Student: The target is an esterase from Acetobacter: MITNGDIRIPQQLVVLAPELESHVAAFRDAVLNPEDDLGLPSALRWGVAAHIAGWLGDEELAAMYRRVCSVSKDAGFIPEEFPKDLEEILTAYAGKVTNAPRSISRGNIDDLVQAGLNTPQVVALSELIAFVNFECRIRMGLGTMDTMHG

The starting minibinder is: SRRKKEEEEEEEEEELLSKLEKALKKYNKLQLKLLKLLLKMLAKSKSGDPPSEEDLDEVYETMKEIKKVEEEFDEIIEEMIEIEEEEEEEE

The predicted pose of the binder on its target:
């Protein structure tokens, strides 16, 4: 399980953005382990998050998300209303948003809908992708700021 | 003078922290916008209303705005790295 203490914010950022730590924790819970998964199982969410962290070079976070994914009660489960390659479809969208954002078009959202996602699911997936991209940047910023004061 | 140089370095770091704070606030507003979109889409889903093209366009545009703020973040981190490298070379 990912807890509120999994990400650290430099003290200077806590002073400048005091709501950031609780904001990050609230978003993580909302996007990766919501009480209502909206038909997108938590294992799929953690799997996508792990791919994003891996692409961004945060191997510690990627390993943490892979572990949570592998022990999830819904590991490997794809709801029947979706194609069997749903994970690949979600991961491709996440990869485009993460690694090739200038190539993103409205058609990418249309493709998710064509694959069977409803609109709440499209927004939830987009929130997840945005959060993990942000999380990796904050974690990188923490490391950079620590060395600036070394 | 070394004292004046140290004051200039502190000013550069404070400027970067200010830029970072501004970027974090922009990001927070955009995440809140996505949350509002999620709540709107959930409400429409529960009432049986189909998503509109405008709703999907708003998701797309919001994601584009978020990626733009991420670019600002990346630039700030690059500046932080450059300052660290300059300090090491001057030692």
């Amino acid at each position: 399980m990912i807890t509120n203490g999994d990400i650290r914010i430099p003290q200077q950022l806590v002073v400048l953005a005091p709501e950031l730590e609780s904001h990050v924790a609230a978003f993580r819970d909302a996007v990766l382990n919501p009480e209502d998964d909206l038909g997108l199982p938590s294992a799929l969410r953690w799997g996508v998050a792990a791919h994003i962290a891996g692409w961004l070079g945060d191997e510690e976070l990627a390993a943490m998300y892979r572990r949570v994914c592998s022990v999830s009660k819904d590991a490997g489960f794809i709801p029947e209303e979706f194609p069997k390659d749903l994970e690949e479809i979600l991961t491709a969208y996440a990869g485009k948003v993460t690694n090739a954002p200038r190539s993103i078009s409205r058609g990418n959202i249309d493709d998710l809908v064509q694959a069977g996602l409803n609109t709440p699911q499209v927004v939830a997936l987009s929130e997840l992708i945005a959060f993990v991209n942000f999380e990796c940047r904050i974690r990188m910023g923490l490391g950079t700021m620590d060395t600036m004061h070394g | 003078s070394r004292r004046k140089k140290e004051e200039e370095e502190e000013e550069e770091e404070e400027e970067l922290l200010s830029k970072l704070e501004k970027a974090l606030k922009k990001y927070n507003k955009l995440q809140l916008k996505l949350l509002k979109l999620l709540l709107k889409m959930l409400a429409k889903s529960k009432s049986g209303d189909p998503p509109s093209e405008e709703d999907l366009d708003e998701v797309y545009e919001t994601m584009k705005e978020i990626k733009k703020v991420e670019e600002e973040f990346d630039e700030i981190i690059e500046e932080m790295i450059e300052i660290e490298e300059e300090e090491e070379e001057e030692e």

All structures and outcomes here are computed predictions, not measurements.

Is the design with asparagine in place of Ile77 predicted to outperform the starting binder?

Tutor: No, it underperforms badly. Ile77, in the binder's second helix, rests against target Met140, while the variant cannot be placed reliably on the target. A polar amide may suit this spot less than a hydrophobic side chain does.

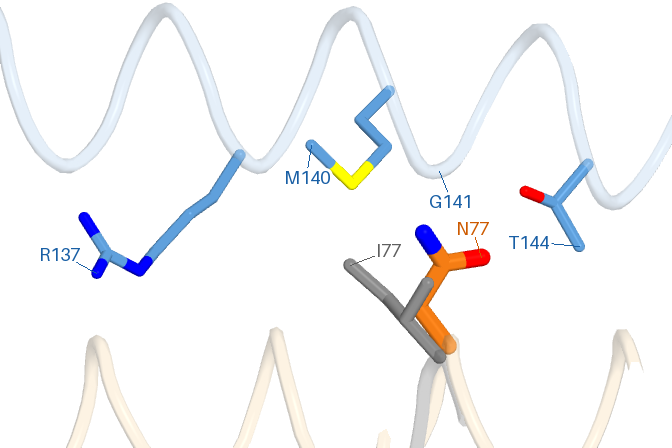
Asparagine (orange) in place of Ile77 (gray), overlaid on the starting pose, with target Arg137, Met140, Gly141 and Thr144 in blue. In every panel, a dashed line is a polar contact in that particular model; the text goes by what most predictions agree on, which may be fewer bonds.

Student: Is glutamine in place of Glu53 harmful or helpful to the modelled complex?

Tutor: Harmful, so the starting design remains the running best. Glu53, in the second helix, forms a salt bridge with target Arg106. The variant has no dependable pose, but glutamine is similar in size and uncharged, which suggests that the charge matters.

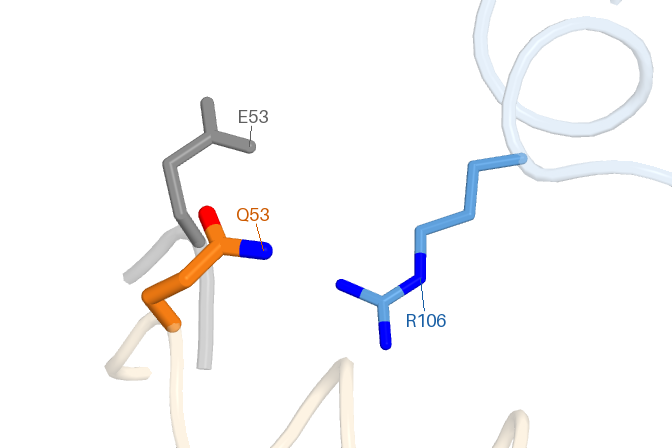
Glutamine in place of Glu53, with target Arg106.

Student: Does arginine in place of Glu21 strengthen or weaken the complex?

Tutor: It is predicted to strengthen it greatly, and is carried forward. This first-helix position still lies against target Leu16, and now also hydrogen-bonds to its backbone. Arginine can donate such a bond where glutamate cannot, though that alone may not explain so large a gain.

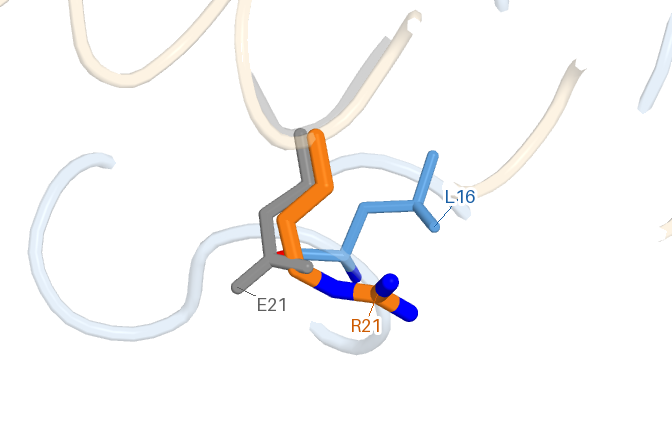
Arginine in place of Glu21, with target Leu16.

Student: Does arginine in place of the binder's Leu38 improve predicted binding?

Tutor: Yes, and it joins Arg21 in the running best. The first-helix leucine touches target Pro120 and Val123. Arginine lies along the target's Leu38, Val123 and Ala124 and forms a salt bridge with its Glu127. Probably the long stem supplies nonpolar contact while the tip adds a charge pair.

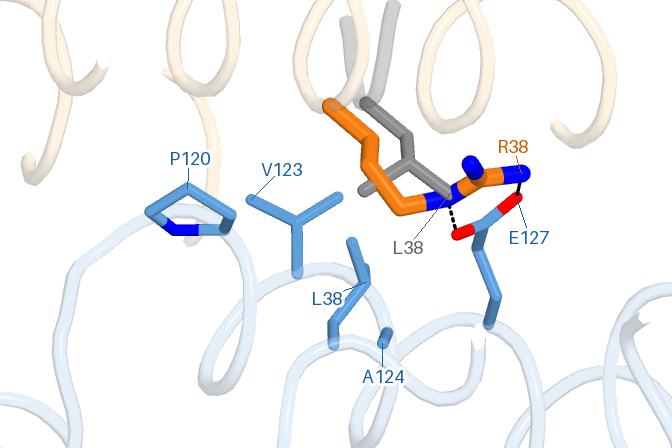
Arginine in place of binder Leu38, with target Leu38, Pro120, Val123, Ala124 and Glu127.

Student: With arginine in place of Leu34 and isoleucine in place of Leu37, is the design a poorer binder than the running best?

Tutor: Yes, far poorer by prediction. In the first helix, Arg34 keeps leucine's contact with target Glu127 and adds Ser126, while position 37 loses a faint touch on target Val123. Binder Arg38 also parts from target Leu38. The neighbouring arginines might compete for Glu127, but neither replacement is tested alone.

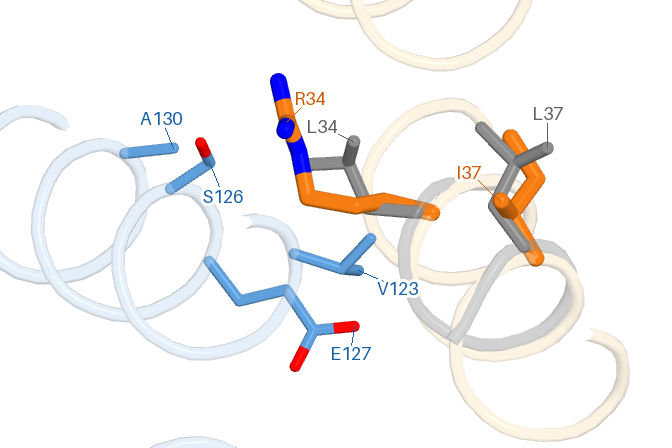
Arginine in place of Leu34 and isoleucine in place of Leu37, with target Val123, Ser126, Glu127 and Ala130.

Student: In which direction does isoleucine in place of Pro51 push binding?

Tutor: Nowhere; predicted binding stays put. From the loop between the helices, both residues touch target Thr119, so proline's rigid ring seems unnecessary for that contact.

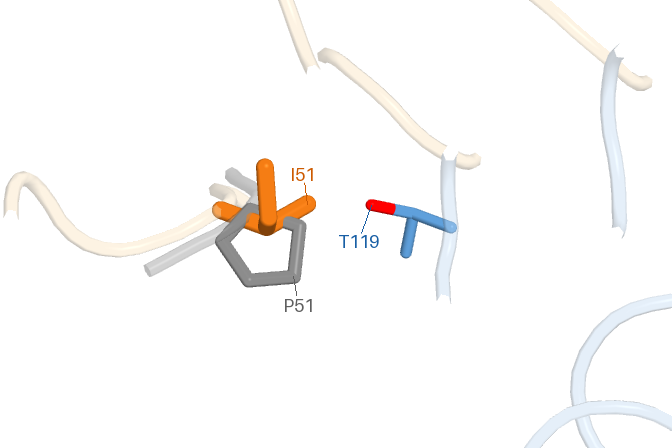
Isoleucine in place of Pro51, with target Thr119.

Student: Does the design with glutamate in place of Leu34 and phenylalanine in place of Leu42 outperform the running best?

Tutor: No, they are expected to perform alike. Glu34 stays against target Glu127 and gains a hydrogen bond to Ser126. Further along the first helix, Phe42 keeps contact with target Leu38 but loses Pro120. The effects may cancel, or both may be small.

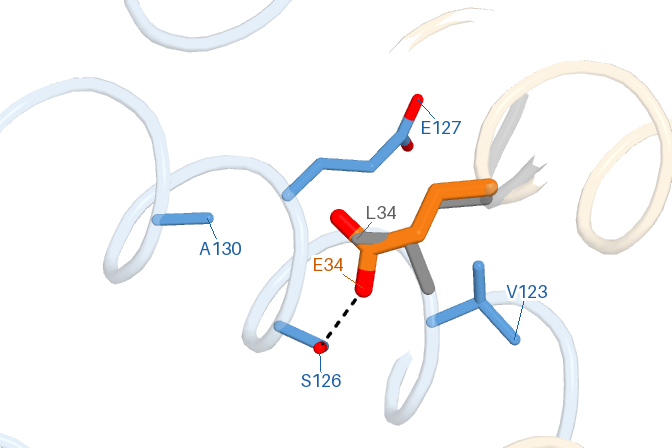
Glutamate in place of Leu34, with target Val123, Ser126, Glu127 and Ala130.

Student: Are valine in place of Arg21 and tyrosine in place of Arg38 harmful or helpful together?

Tutor: Very harmful to the modelled complex. Val21 touches target Gln12 instead of Leu16. Tyr38 keeps the target's Leu38, Val123 and Ala124 as neighbours but has no charge to pair with Glu127. Each arginine helps when introduced, so both losses plausibly count, in unknown shares.

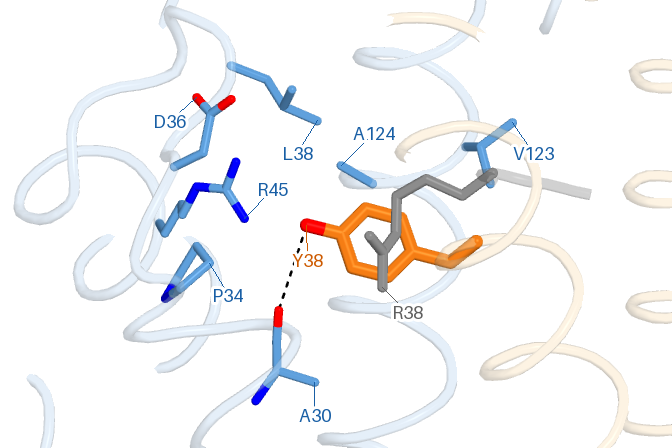
Tyrosine in place of Arg38, with target residues including Leu38, Val123 and Ala124.

Student: Do phenylalanine in place of Tyr60 and serine in place of Glu84 strengthen or weaken the complex?

Tutor: Neither, as computed. In the second helix, Phe60 covers target Ile104, Ser105 and Arg106 as tyrosine does, and adds Ile109. The shorter Ser84 lets go of target Thr147. That contact and the tyrosine hydroxyl both appear dispensable.

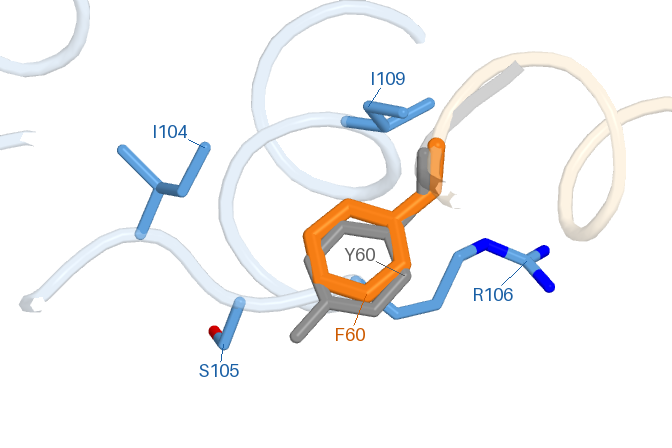
Phenylalanine in place of Tyr60, with target Ile104, Ser105, Arg106 and Ile109.

Student: Does valine in place of Leu42 improve binding?

Tutor: No, the prediction is roughly neutral. Valine still reaches target Leu38 and Pro120, so a smaller hydrophobic side chain seems sufficient.

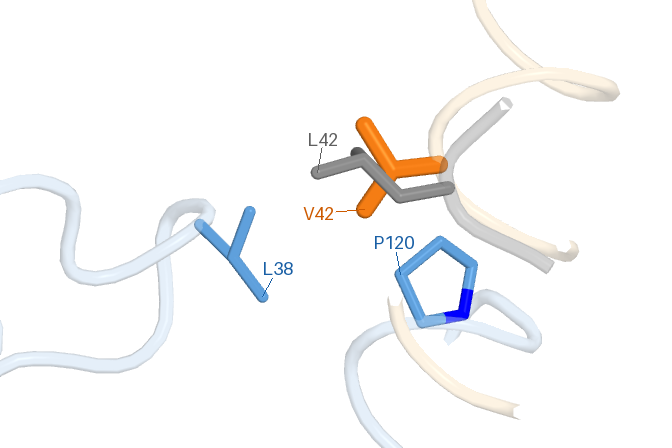
Valine in place of Leu42, with target Leu38 and Pro120.

Student: Does glutamate in place of Asp74 make a poorer binder?

Tutor: No, an equivalent one in the prediction. Either acid forms a salt bridge from the second helix to target Arg137, whose flexible side chain presumably accommodates the extra length.

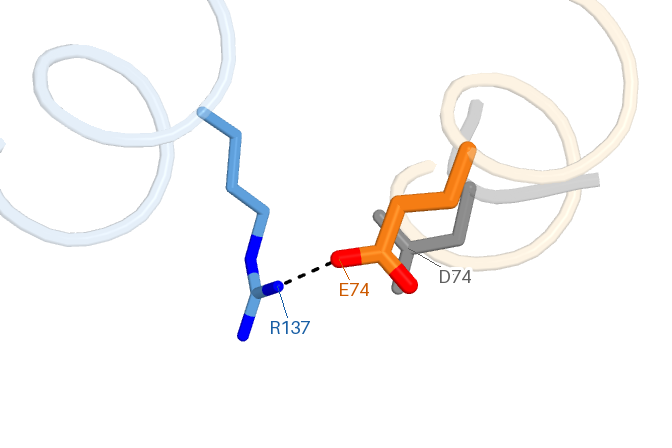
Glutamate in place of Asp74, with target Arg137.

Student: Which way does glutamine in place of Met80 push binding?

Tutor: Computed binding stays about level. Methionine, in the second helix, nestles against target Met145 and Met148, whereas the more polar glutamine only grazes Met145. This hydrophobic contact apparently contributes little.

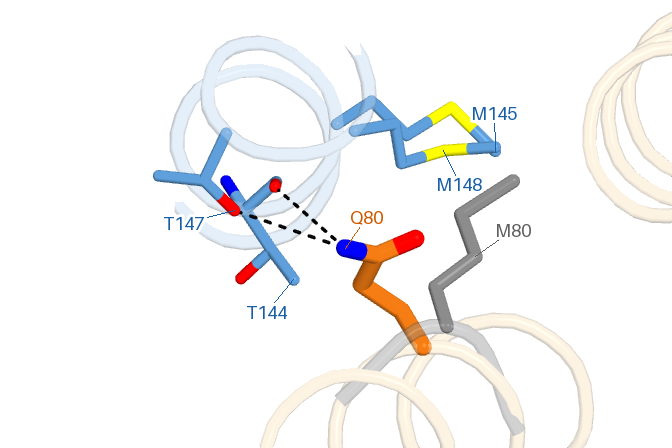
Glutamine in place of Met80, with target Thr144, Met145, Thr147 and Met148.

Student: Does the design with tryptophan in place of the binder's Leu20 outperform the running best?

Tutor: No, their predicted binding is alike. This first-helix position trades target Leu16 for Ile138, Gly141 and Met145, while binder Leu24 also loses hold of Leu16. The large ring may give up about as much as it gains.

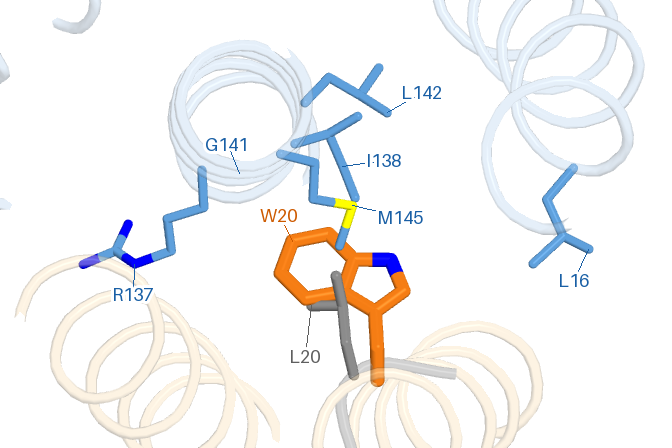
Tryptophan in place of binder Leu20, with target residues including Leu16, Ile138, Gly141 and Met145.

Student: Is valine in place of Glu13 harmful or helpful?

Tutor: Neither; it is modelled as roughly neutral. The first-helix glutamate only brushes target Met148 and His149, and valine brushes just Met148, so there is probably little at stake.

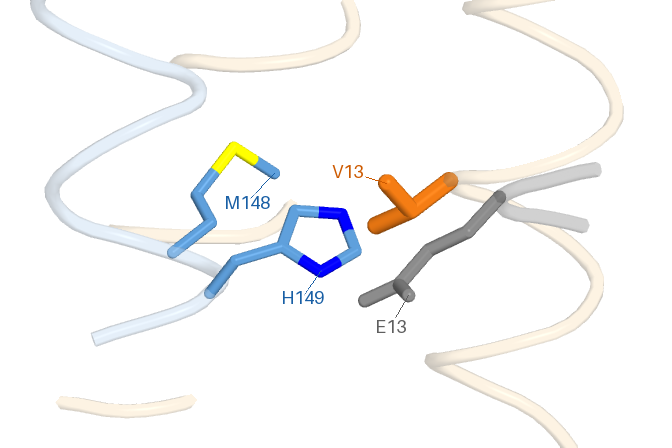
Valine in place of Glu13, with target Met148 and His149.

Student: Does aspartate in place of Glu53 strengthen or weaken the complex?

Tutor: It is predicted to do neither. Aspartate retains both the salt bridge and a backbone hydrogen bond with target Arg106. Set beside the glutamine design, this suggests that negative charge matters more here than length.

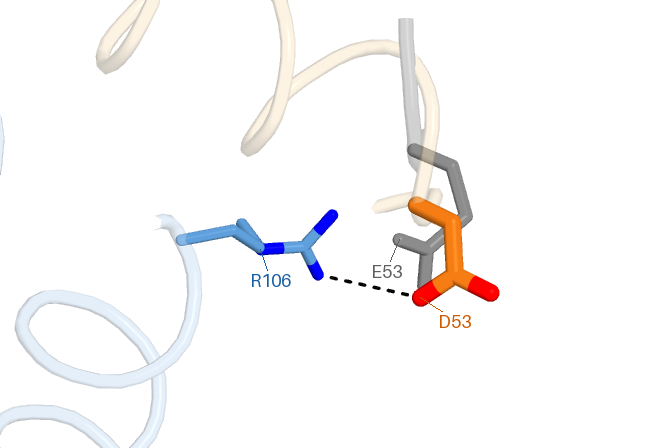
Aspartate in place of Glu53, with target Arg106.

Student: Does arginine in place of Leu42 improve binding?

Tutor: No, expected binding is about the same. Arginine keeps the contacts with target Leu38 and Pro120 and adds a salt bridge to target Asp36. The cost of drawing charges out of water may offset the new pair. The running best still carries only Arg21 and Arg38 as replacements.

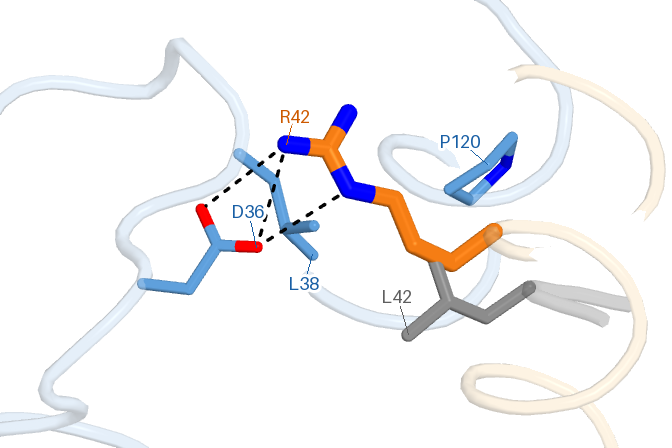
Arginine in place of Leu42, with target Asp36, Leu38 and Pro120.

Student: With isoleucine in place of Phe73 and methionine in place of Glu87, is the design a poorer binder?

Tutor: No, it is predicted to bind better, and both are kept. Phe73 leans on target Arg137 and Ile138, but Ile73 has no lasting target contact, nor does either residue at 87, further along the second helix. Elsewhere, binder Tyr27, Gln31 and Ile81 gain contacts with target Leu20, Phe131 and Thr144 respectively, while others vanish, including Arg21's hydrogen bond. The helices may settle differently, but the contacts do not clearly explain the gain, and neither replacement can be credited alone.

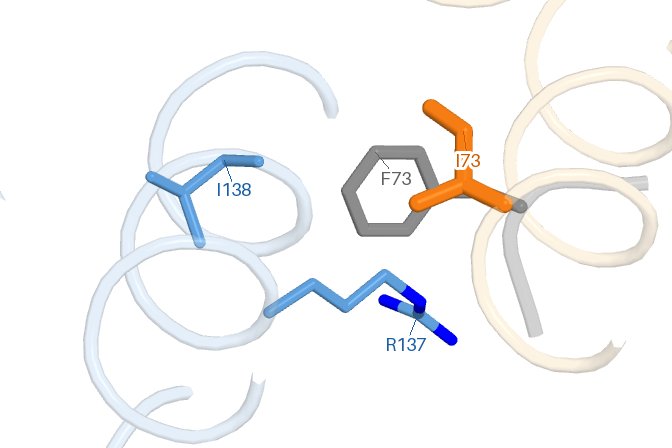
Isoleucine in place of Phe73, with target Arg137 and Ile138.

Student: Which design is best overall?

Tutor: The one carrying Arg21, Arg38, Ile73 and Met87, which has a confidently modelled interface and far better predicted binding than the start: SRRKKEEEEEEEEEELLSKLRKALKKYNKLQLKLLKLRLKMLAKSKSGDPPSEEDLDEVYETMKEIKKVEEEIDEIIEEMIEIEEEMEEEE

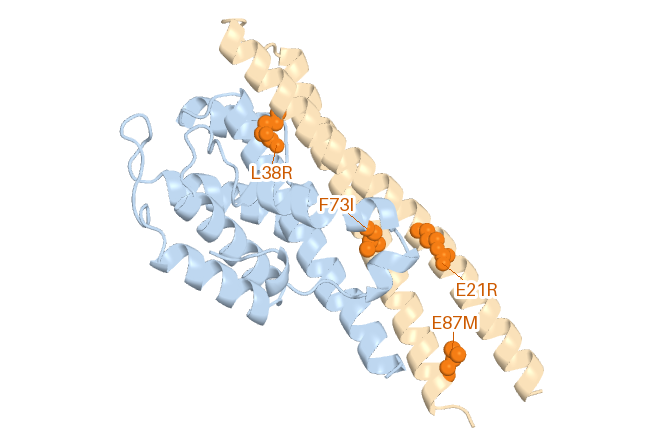
The final complex, with the target pale blue, the binder pale orange and the replaced side chains as orange spheres.

Student: What does this target want from a binder?

Tutor: The predictions favor two helices that combine hydrophobic contact with well-placed charges. On the first, they favor arginine at 21, against target Leu16, and at 38, where it crosses a nonpolar patch to target Glu127. Arg21's hydrogen bond disappears in several designs without evident cost, so it is unlikely to be the whole benefit. Between these positions, binder Leu24, Tyr27 and Gln31 cover a hydrophobic surface including target Leu13, Leu20, Phe27 and Phe134, though no replacement tests them.

On the second helix, the predictions favor an acid at 53 facing target Arg106, and hydrophobic isoleucine at 77. Either acid serves at 74, facing target Arg137, and either tyrosine or phenylalanine at 60. Ile73 and Met87 are supported only as a pair. Binder positions 13, 20, 42, 51 and 80 tolerate the replacements tried without improving, even when one adds a salt bridge.

The changes to avoid are asparagine at 77, removing the charge at 53, exchanging the arginines at 21 and 38 for valine and tyrosine, and combining arginine at 34 with isoleucine at 37.